Antibody swaps against a Paenibacillus stress-response A/B barrel protein

A tyrosine projects from one helix of the target, a stress-response A/B barrel domain-containing protein from Paenibacillus. Around it lie a loop, a strand bearing a glutamate, and a second, polar helix. The binder facing this surface is an antibody Fv, made of heavy-chain and light-chain variable domains. Every structure and binding outcome here comes from a computer model, and none has been measured.

The target sequence is: MVEHLVLFKLKETTTSDQRAEIVETLYTLASIEGIVEFSAGVNHSEEGKSNGFEVGMRIAFRDREALDAYLPSGQHQTTIGKIREHFADVIVLDYTH

The starting antibody is: VH: EVQLLESGGDLIQPGGSLRLSCAASGVTFSNDPLSWVRQAPGKGLEWVSIIFAEGFTAYADSVKGRFTISRDNSKNTLYLQMHSLRAEDTAVYYCARYSLRTREEVWGKGTTVTVSS VL: DIVMTQSPSFLSASVGDRVTITCRASQGIYDGLAWYQQKPGKAPKLLIQAASKLQSGVPSRFSGSGSGTEFTLTISSLQPEDFATYYCQQYDTFPYTFGQGTKVEIK

The two are predicted to dock like this:
Amino acid sequence: MVEHLVLFKLKETTTSDQRAEIVETLYTLASIEGIVEFSAGVNHSEEGKSNGFEVGMRIAFRDREALDAYLPSGQHQTTIGKIREHFADVIVLDYTH
Amino acid sequence: EVQLLESGGDLIQPGGSLRLSCAASGVTFSNDPLSWVRQAPGKGLEWVSIIFAEGFTAYADSVKGRFTISRDNSKNTLYLQMHSLRAEDTAVYYCARYSLRTREEVWGKGTTVTVSS
Amino acid sequence: DIVMTQSPSFLSASVGDRVTITCRASQGIYDGLAWYQQKPGKAPKLLIQAASKLQSGVPSRFSGSGSGTEFTLTISSLQPEDFATYYCQQYDTFPYTFGQGTKVEIK
Repeated sequence: MVEHLVLFKLKETTTSDQRAEIVETLYTLASIEGIVEFSAGVNHSEEGKSNGFEVGMRIAFRDREALDAYLPSGQHQTTIGKIREHFADVIVLDYTH
Repeated sequence: EVQLLESGGDLIQPGGSLRLSCAASGVTFSNDPLSWVRQAPGKGLEWVSIIFAEGFTAYADSVKGRFTISRDNSKNTLYLQMHSLRAEDTAVYYCARYSLRTREEVWGKGTTVTVSS
Repeated sequence: DIVMTQSPSFLSASVGDRVTITCRASQGIYDGLAWYQQKPGKAPKLLIQAASKLQSGVPSRFSGSGSGTEFTLTISSLQPEDFATYYCQQYDTFPYTFGQGTKVEIK
């Protein structure tokens, strides 16, 4: 199983309503073939170690082929395109287990 | 065998409250999305709400602010808390579970809510 | 909200006929479309997801096609057990929405 972890830093102009809409939009990705677990949410860490990242997303894919098909897919690219205007930075971490 | 069973449907007056339950057997809900779908007598299907494992929820506009979906994985049960019920909420309410792993979907038999004076 | 419009609303057909039901989305939904079958007094049954992917145990006479805004469900040779109401549903954008349904009746 391949874990695809994504952290989003949003522009300072992003409102709390827009942040909720971003999470809602991310959840539409869960329907994409090859995804076996999905979650996304607003950061609520109080440790002071978030470095300004406000939204996290976790996708578990059944295998590496599913991740590789997801990344260039039109559904993925267009969904991200709906919300990309709010992004200040993105961190991605992939690992297999 | 995976089975879903809804309960809590009743006859209630407008403005009343009701809580529907959906219990699963033969499978744990785990990380799968759970939904409520309703069907008024003689009418088509209407999507009501969905909840994901980590608590993300979405609602149809017709129920926003009045209905709350929730899940209790320890009891393997889905809930729909309904407030400020209206005549147009009269329907059979189905719960459904969609498996992300298998891409299969299982539905309950439905529970009937009637909102009438 | 994305409005899903099915055509026709009613269809009268004979066993062995080829049946086509269309579903139009008010905006692009890619392949985020499912087809359901519902018989009287029963819960709906998922037939097809992702516009064209047949669910396990669904007969091969059922097929789906389309993307974007125009979708079709086809039954290549109608059987007695296929007389039912069929719904499309988009799951691309919240809130999810169903079409109004197509009732397939015996002629």

Residues are numbered sequentially along each chain, without an antibody numbering scheme. Each variant is compared with the baseline, the best design up to that point.

The first variant is heavy-chain Leu100Thr, in CDR-H3, where the leucine rests against the target's strand residues Val36 and Glu37. The swap is predicted to be very harmful, and the antibody can no longer be placed reliably on the target. Threonine is shorter and branches close to the backbone, so it probably cannot fill the space that leucine does.

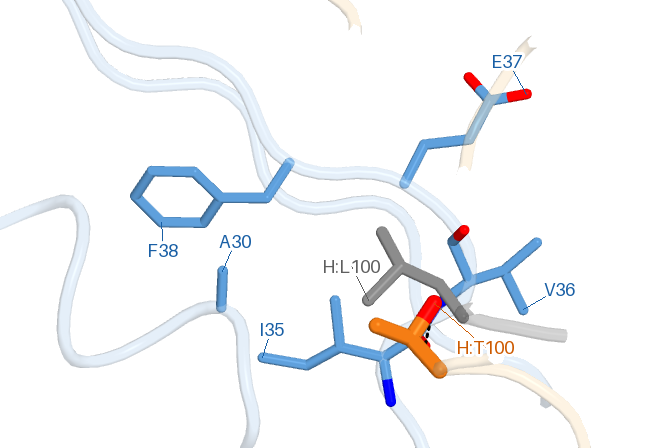
Heavy-chain Leu100Thr near target Val36 and Glu37, with the old side chain in gray, the new one in orange and target residues in blue. These views use one predicted model apiece and draw its polar contacts as dashes; only those that persist from model to model count as bonds in the text.

Heavy-chain Phe52Gly changes a CDR-H2 ring that lies against the target's Tyr27 and Ala30. The prediction is that this is severely harmful, with no dependable binding arrangement. Glycine has no side chain, so it likely leaves a gap over the helix and may also loosen the loop.

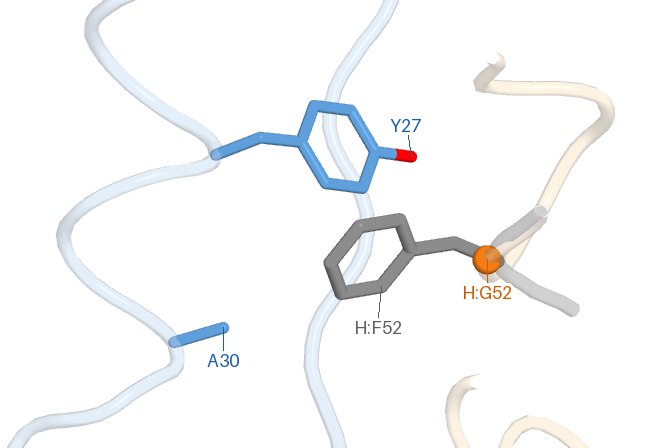
Heavy-chain Phe52Gly, laid onto the earlier design's pose, beside target Tyr27 and Ala30.

The next variant pairs heavy-chain Asn31Ile with light-chain Thr93Pro. The asparagine, in CDR-H1, hydrogen-bonds to the target's Glu37, while the threonine, in CDR-L3, only grazes the target's Thr28 and Lys82. Together they are predicted to be very harmful, and the complex becomes uncertain. Isoleucine's side chain cannot make that hydrogen bond, and proline may distort its loop, but either swap or both could be responsible.

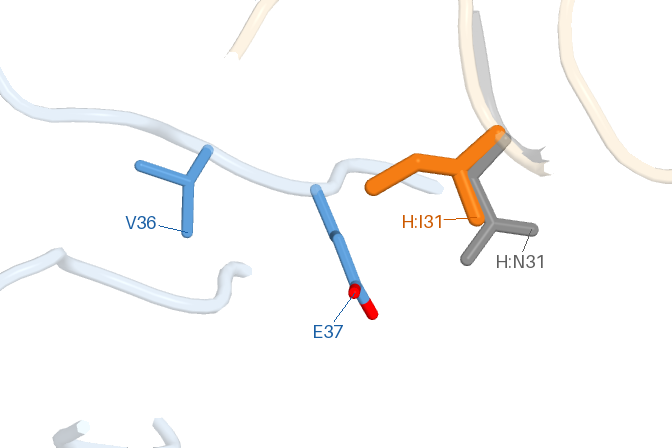
Heavy-chain Asn31Ile, laid onto the earlier design's pose, near target Val36 and Glu37.

Heavy-chain Phe52Gln returns to the ring covering the target's Tyr27 and Ala30. It is predicted to be highly harmful, leaving no trustworthy placement. Glutamine has reasonable length but is polar and flexible, which suggests that this patch prefers a broad, flat partner.

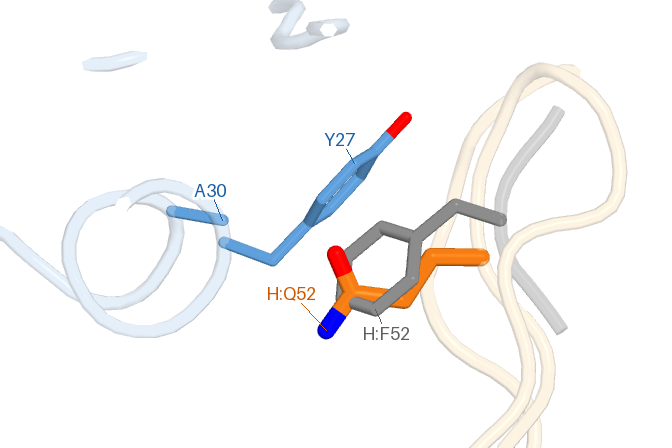
Heavy-chain Phe52Gln beside target Tyr27 and Ala30.

Heavy-chain Phe52Tyr alters the same contact with Tyr27 and Ala30, this time alongside light-chain Thr93Ser, at the edge of the target's Thr28 and Lys82. This pair is predicted to be helpful and becomes the baseline. Tyrosine keeps the aromatic cover on Tyr27 and Ala30, and serine remains as peripheral as threonine was. Keeping the ring plausibly preserves the fit, but the contacts do not explain the gain, and neither swap can claim it alone.

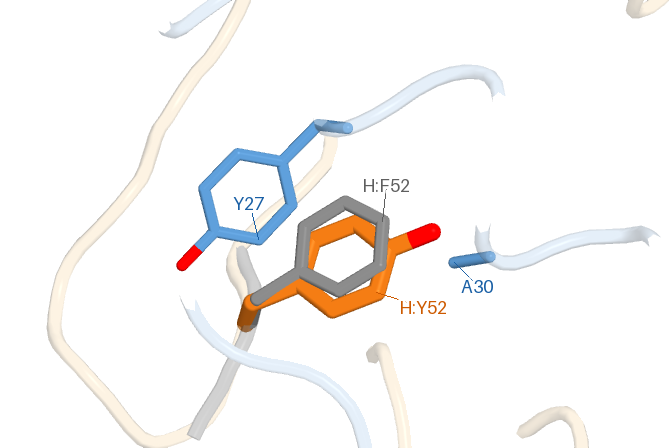
Heavy-chain Phe52Tyr beside target Tyr27 and Ala30.

Light-chain Gly32Asn places a side chain at a CDR-L1 position that has no lasting contact with the target. The swap is predicted to be helpful and is carried forward. The asparagine hydrogen-bonds to the target's Ser31 and Gln75, and light-chain Tyr30 now leans on Gln75 too, although heavy-chain Arg101 loses its contact with the target's Val36. A small amide seems well suited to reaching polar groups on both helices.

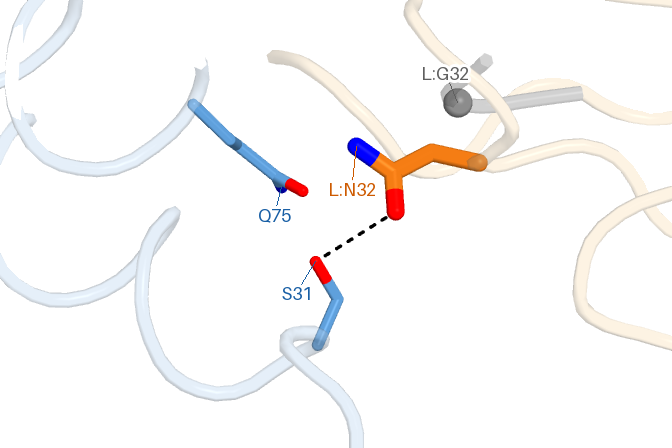
Light-chain Gly32Asn with target Ser31 and Gln75.

Light-chain Asp92Tyr and Ser93Thr come next, both in CDR-L3. Asp92 forms a salt bridge with the target's Lys82 in the starting design, but in this baseline it only brushes the target's Thr28 and Gln75. Ser93 skims Thr28 and Lys82. The combination is predicted to be harmless but no improvement, so the baseline stands. The new tyrosine settles against Gln75, and the threonine just reaches Thr28. Heavy-chain Arg101 gains contact with the target's Val36 and Glu37, while heavy-chain Glu54 leaves the target's Ser39. These shifts may simply offset one another.

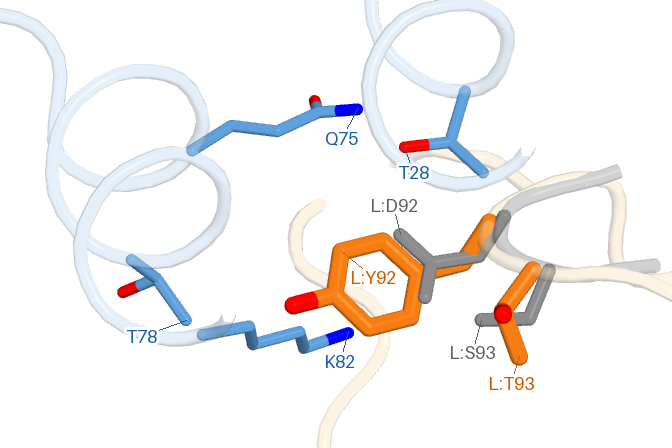
Light-chain Asp92Tyr and Ser93Thr near target Thr28, Gln75, Thr78 and Lys82.

Light-chain Asp92Ile replaces that same aspartate, still in faint contact with the target's Thr28 and Gln75. It is predicted to be harmless, changing little, and is not kept. Isoleucine makes the same glancing contacts. Because the aspartate has no salt bridge in this baseline, removing its charge presumably costs little.

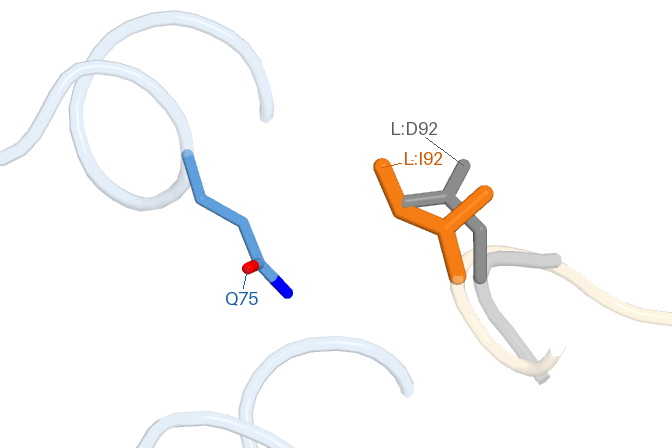
Light-chain Asp92Ile near target Gln75.

Further along CDR-L3, light-chain Phe94Arg changes a ring that sits on the target's Glu24, Tyr27 and Thr28. A very harmful effect is predicted, and the model finds no convincing complex. Arginine might look like a partner for Glu24, but the result suggests that a broad nonpolar face against this helix matters more than a matching charge.

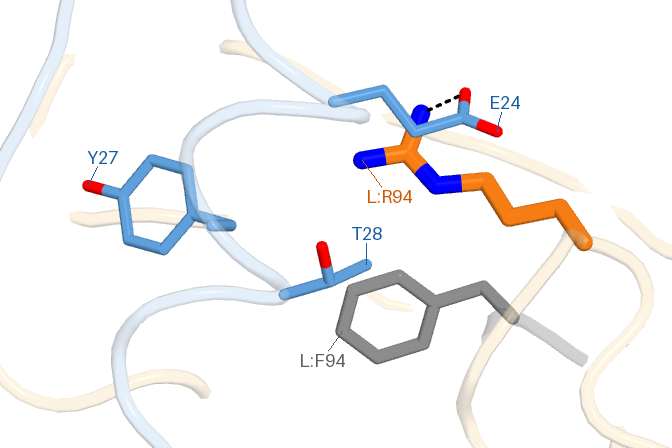
Light-chain Phe94Arg near target Glu24, Tyr27 and Thr28.

Light-chain Tyr91Leu concerns another CDR-L3 ring, which presses on the target's Ser31. This swap is predicted to be harmful. Leucine makes no sustained contact, and heavy-chain Tyr52 slips off the target's Ala30. Heavy-chain Asn31 regains its hydrogen bond to the target's Glu37, and light-chain Asp92 its salt bridge to Lys82, yet these do not compensate. Leucine probably lacks the reach to support the end of the helix.

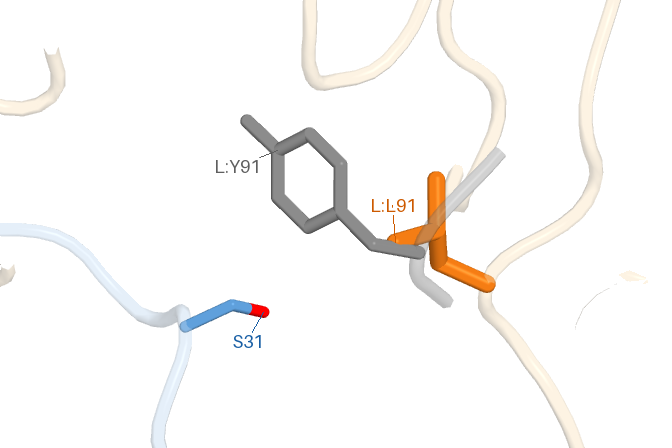
Light-chain Tyr91Leu beside target Ser31.

Heavy-chain Leu100Val revisits the leucine on the target's Val36 and Glu37. It is predicted to be severely harmful, and the antibody's position again becomes unreliable. Valine is nonpolar but shares threonine's short, branched shape. The two results together suggest that being hydrophobic is not enough here, and that leucine's length and shape matter.

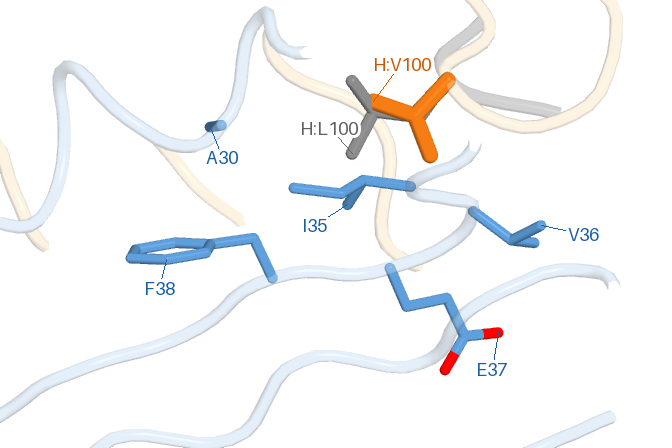
Heavy-chain Leu100Val near target Ile35, Val36 and Glu37.

Light-chain Tyr30Gln and Phe94Leu are made together. Tyr30, in CDR-L1, lies along the target's Gly74, Gln75 and Thr78, hydrogen-bonding to Thr78 and to the Gly74 backbone. Phe94 covers the target's Glu24, Tyr27 and Thr28. The pair is predicted to be harmful. Glutamine stays against Gln75 and Thr78 without those hydrogen bonds, while leucine retains only Glu24, and heavy-chain Tyr52 loses Ala30. New contacts from heavy-chain Asn31 and Arg101 to the target's strand, and from light-chain Asp31 to Gln75, do not make up the difference. This variant by itself cannot say which swap is costly.

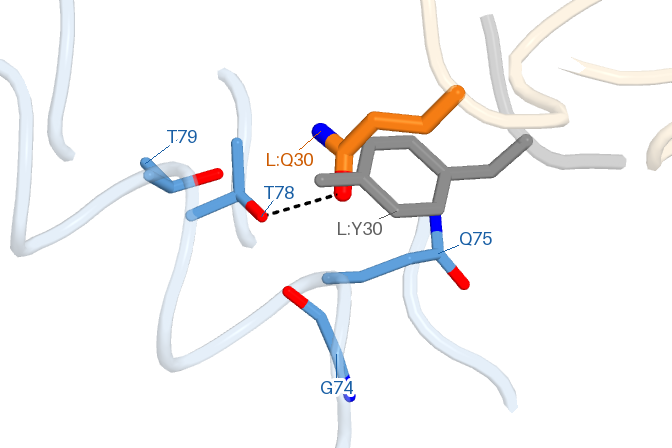
Light-chain Tyr30Gln near target Gly74, Gln75, Thr78 and Thr79.

Light-chain Tyr30Gln is then made alone, replacing the same contacts with the target's Gly74, Gln75 and Thr78. It is predicted to be helpful and joins the baseline. Glutamine rests on Gln75 and Thr78 and hydrogen-bonds to the Gln75 backbone. Light-chain Asp92 recovers its salt bridge with the target's Lys82, while heavy-chain Glu54 loses contact with Ser39. A slimmer amide may let the light chain sit better against this polar helix. The comparison also points to Phe94Leu as the costly half of the preceding pair.

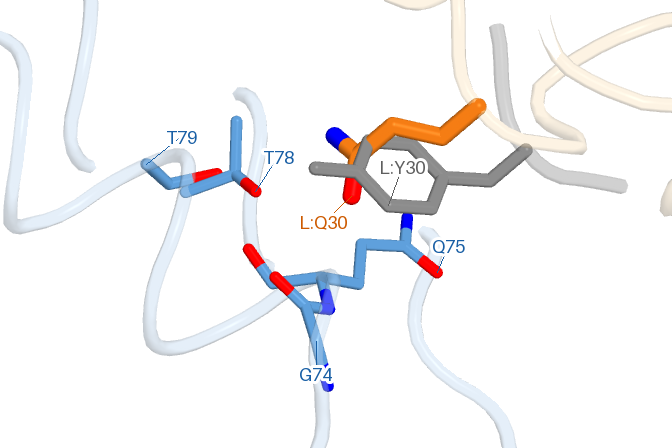
Light-chain Tyr30Gln alone, near target Gly74, Gln75, Thr78 and Thr79.

Another variant combines heavy-chain Tyr52Gln with light-chain Asn32Thr. The tyrosine spans the target's Tyr27 and Ala30, and the asparagine hydrogen-bonds to the target's Gln75. The predicted effect is harmful. Glutamine keeps Tyr27 but gives up Ala30, and threonine only brushes Ser31 and Gln75, perhaps because it is too short to make the hydrogen bond. Both losses fit earlier results, though their shares cannot be separated.

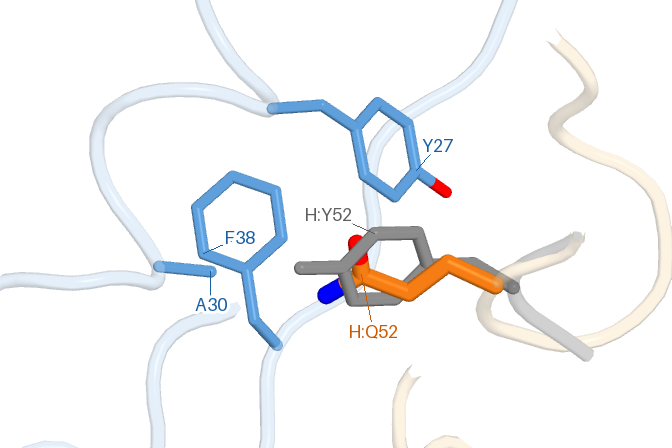
Heavy-chain Tyr52Gln near target Tyr27, Ala30 and Phe38.

Light-chain Asp92Ile is tried on the current baseline, where the aspartate forms a salt bridge with the target's Lys82. Here the swap is predicted to be very harmful. Isoleucine merely grazes the target's Thr28, and heavy-chain Tyr52 loses Ala30. The same swap made little difference earlier, most likely because there was then no salt bridge to break. A residue's value can depend on its neighbours.

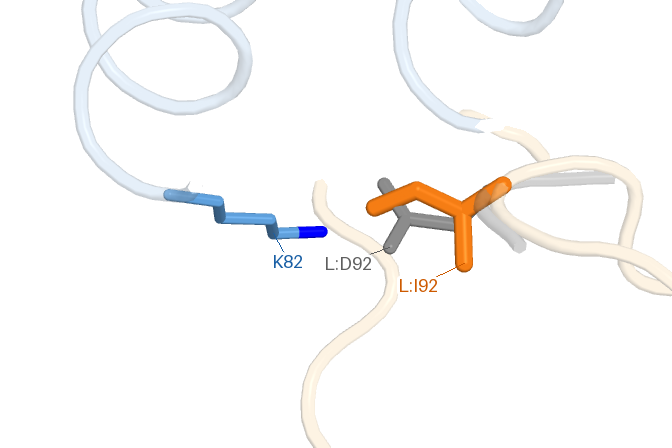
Light-chain Asp92Ile near target Lys82.

The best design overall carries heavy-chain Phe52Tyr with light-chain Tyr30Gln, Gly32Asn and Thr93Ser. It is predicted to bind far better than the start, and its interface is modelled with confidence.

Its sequence is: VH: EVQLLESGGDLIQPGGSLRLSCAASGVTFSNDPLSWVRQAPGKGLEWVSIIYAEGFTAYADSVKGRFTISRDNSKNTLYLQMHSLRAEDTAVYYCARYSLRTREEVWGKGTTVTVSS VL: DIVMTQSPSFLSASVGDRVTITCRASQGIQDNLAWYQQKPGKAPKLLIQAASKLQSGVPSRFSGSGSGTEFTLTISSLQPEDFATYYCQQYDSFPYTFGQGTKVEIK

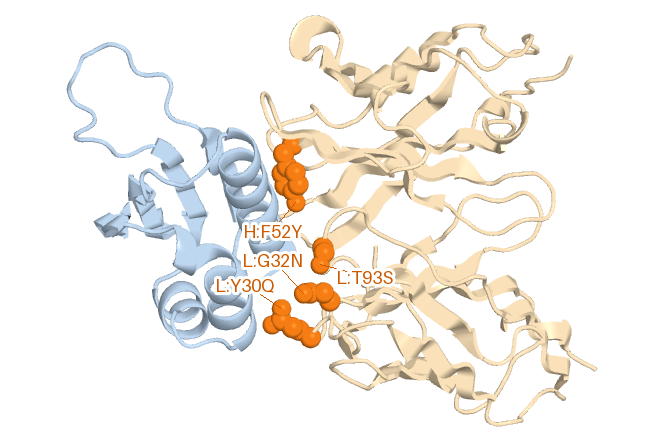
The whole final complex, with the target in pale blue, the binder in pale orange and side chains that differ from the start as orange spheres.

Against this target, the predictions favor aromatic cover for the helix running from Glu24 to Ser31: tyrosine or phenylalanine at heavy-chain 52, tyrosine at light-chain 91 and phenylalanine at light-chain 94. On the target's Val36 and Glu37 they favor leucine at heavy-chain 100. The second helix appears to want polar partners, with glutamine at light-chain 30 and asparagine at light-chain 32 meeting Gln75, and aspartate at light-chain 92 meeting Lys82.

Other modelled contacts are never tested by a swap. Heavy-chain Phe56 rests on the target's Glu24 and Tyr27, heavy-chain Arg101 and light-chain Lys53 form salt bridges with Glu37 and Glu33 respectively, and heavy-chain Arg103 hydrogen-bonds to the target's backbone at Ala30, Ser31, Ile32 and Ile35. The predictions argue against replacing the rings at heavy-chain 52 and light-chain 91 and 94 with nonaromatic side chains, shortening heavy-chain Leu100, or removing the charge of light-chain Asp92 once it pairs with Lys82.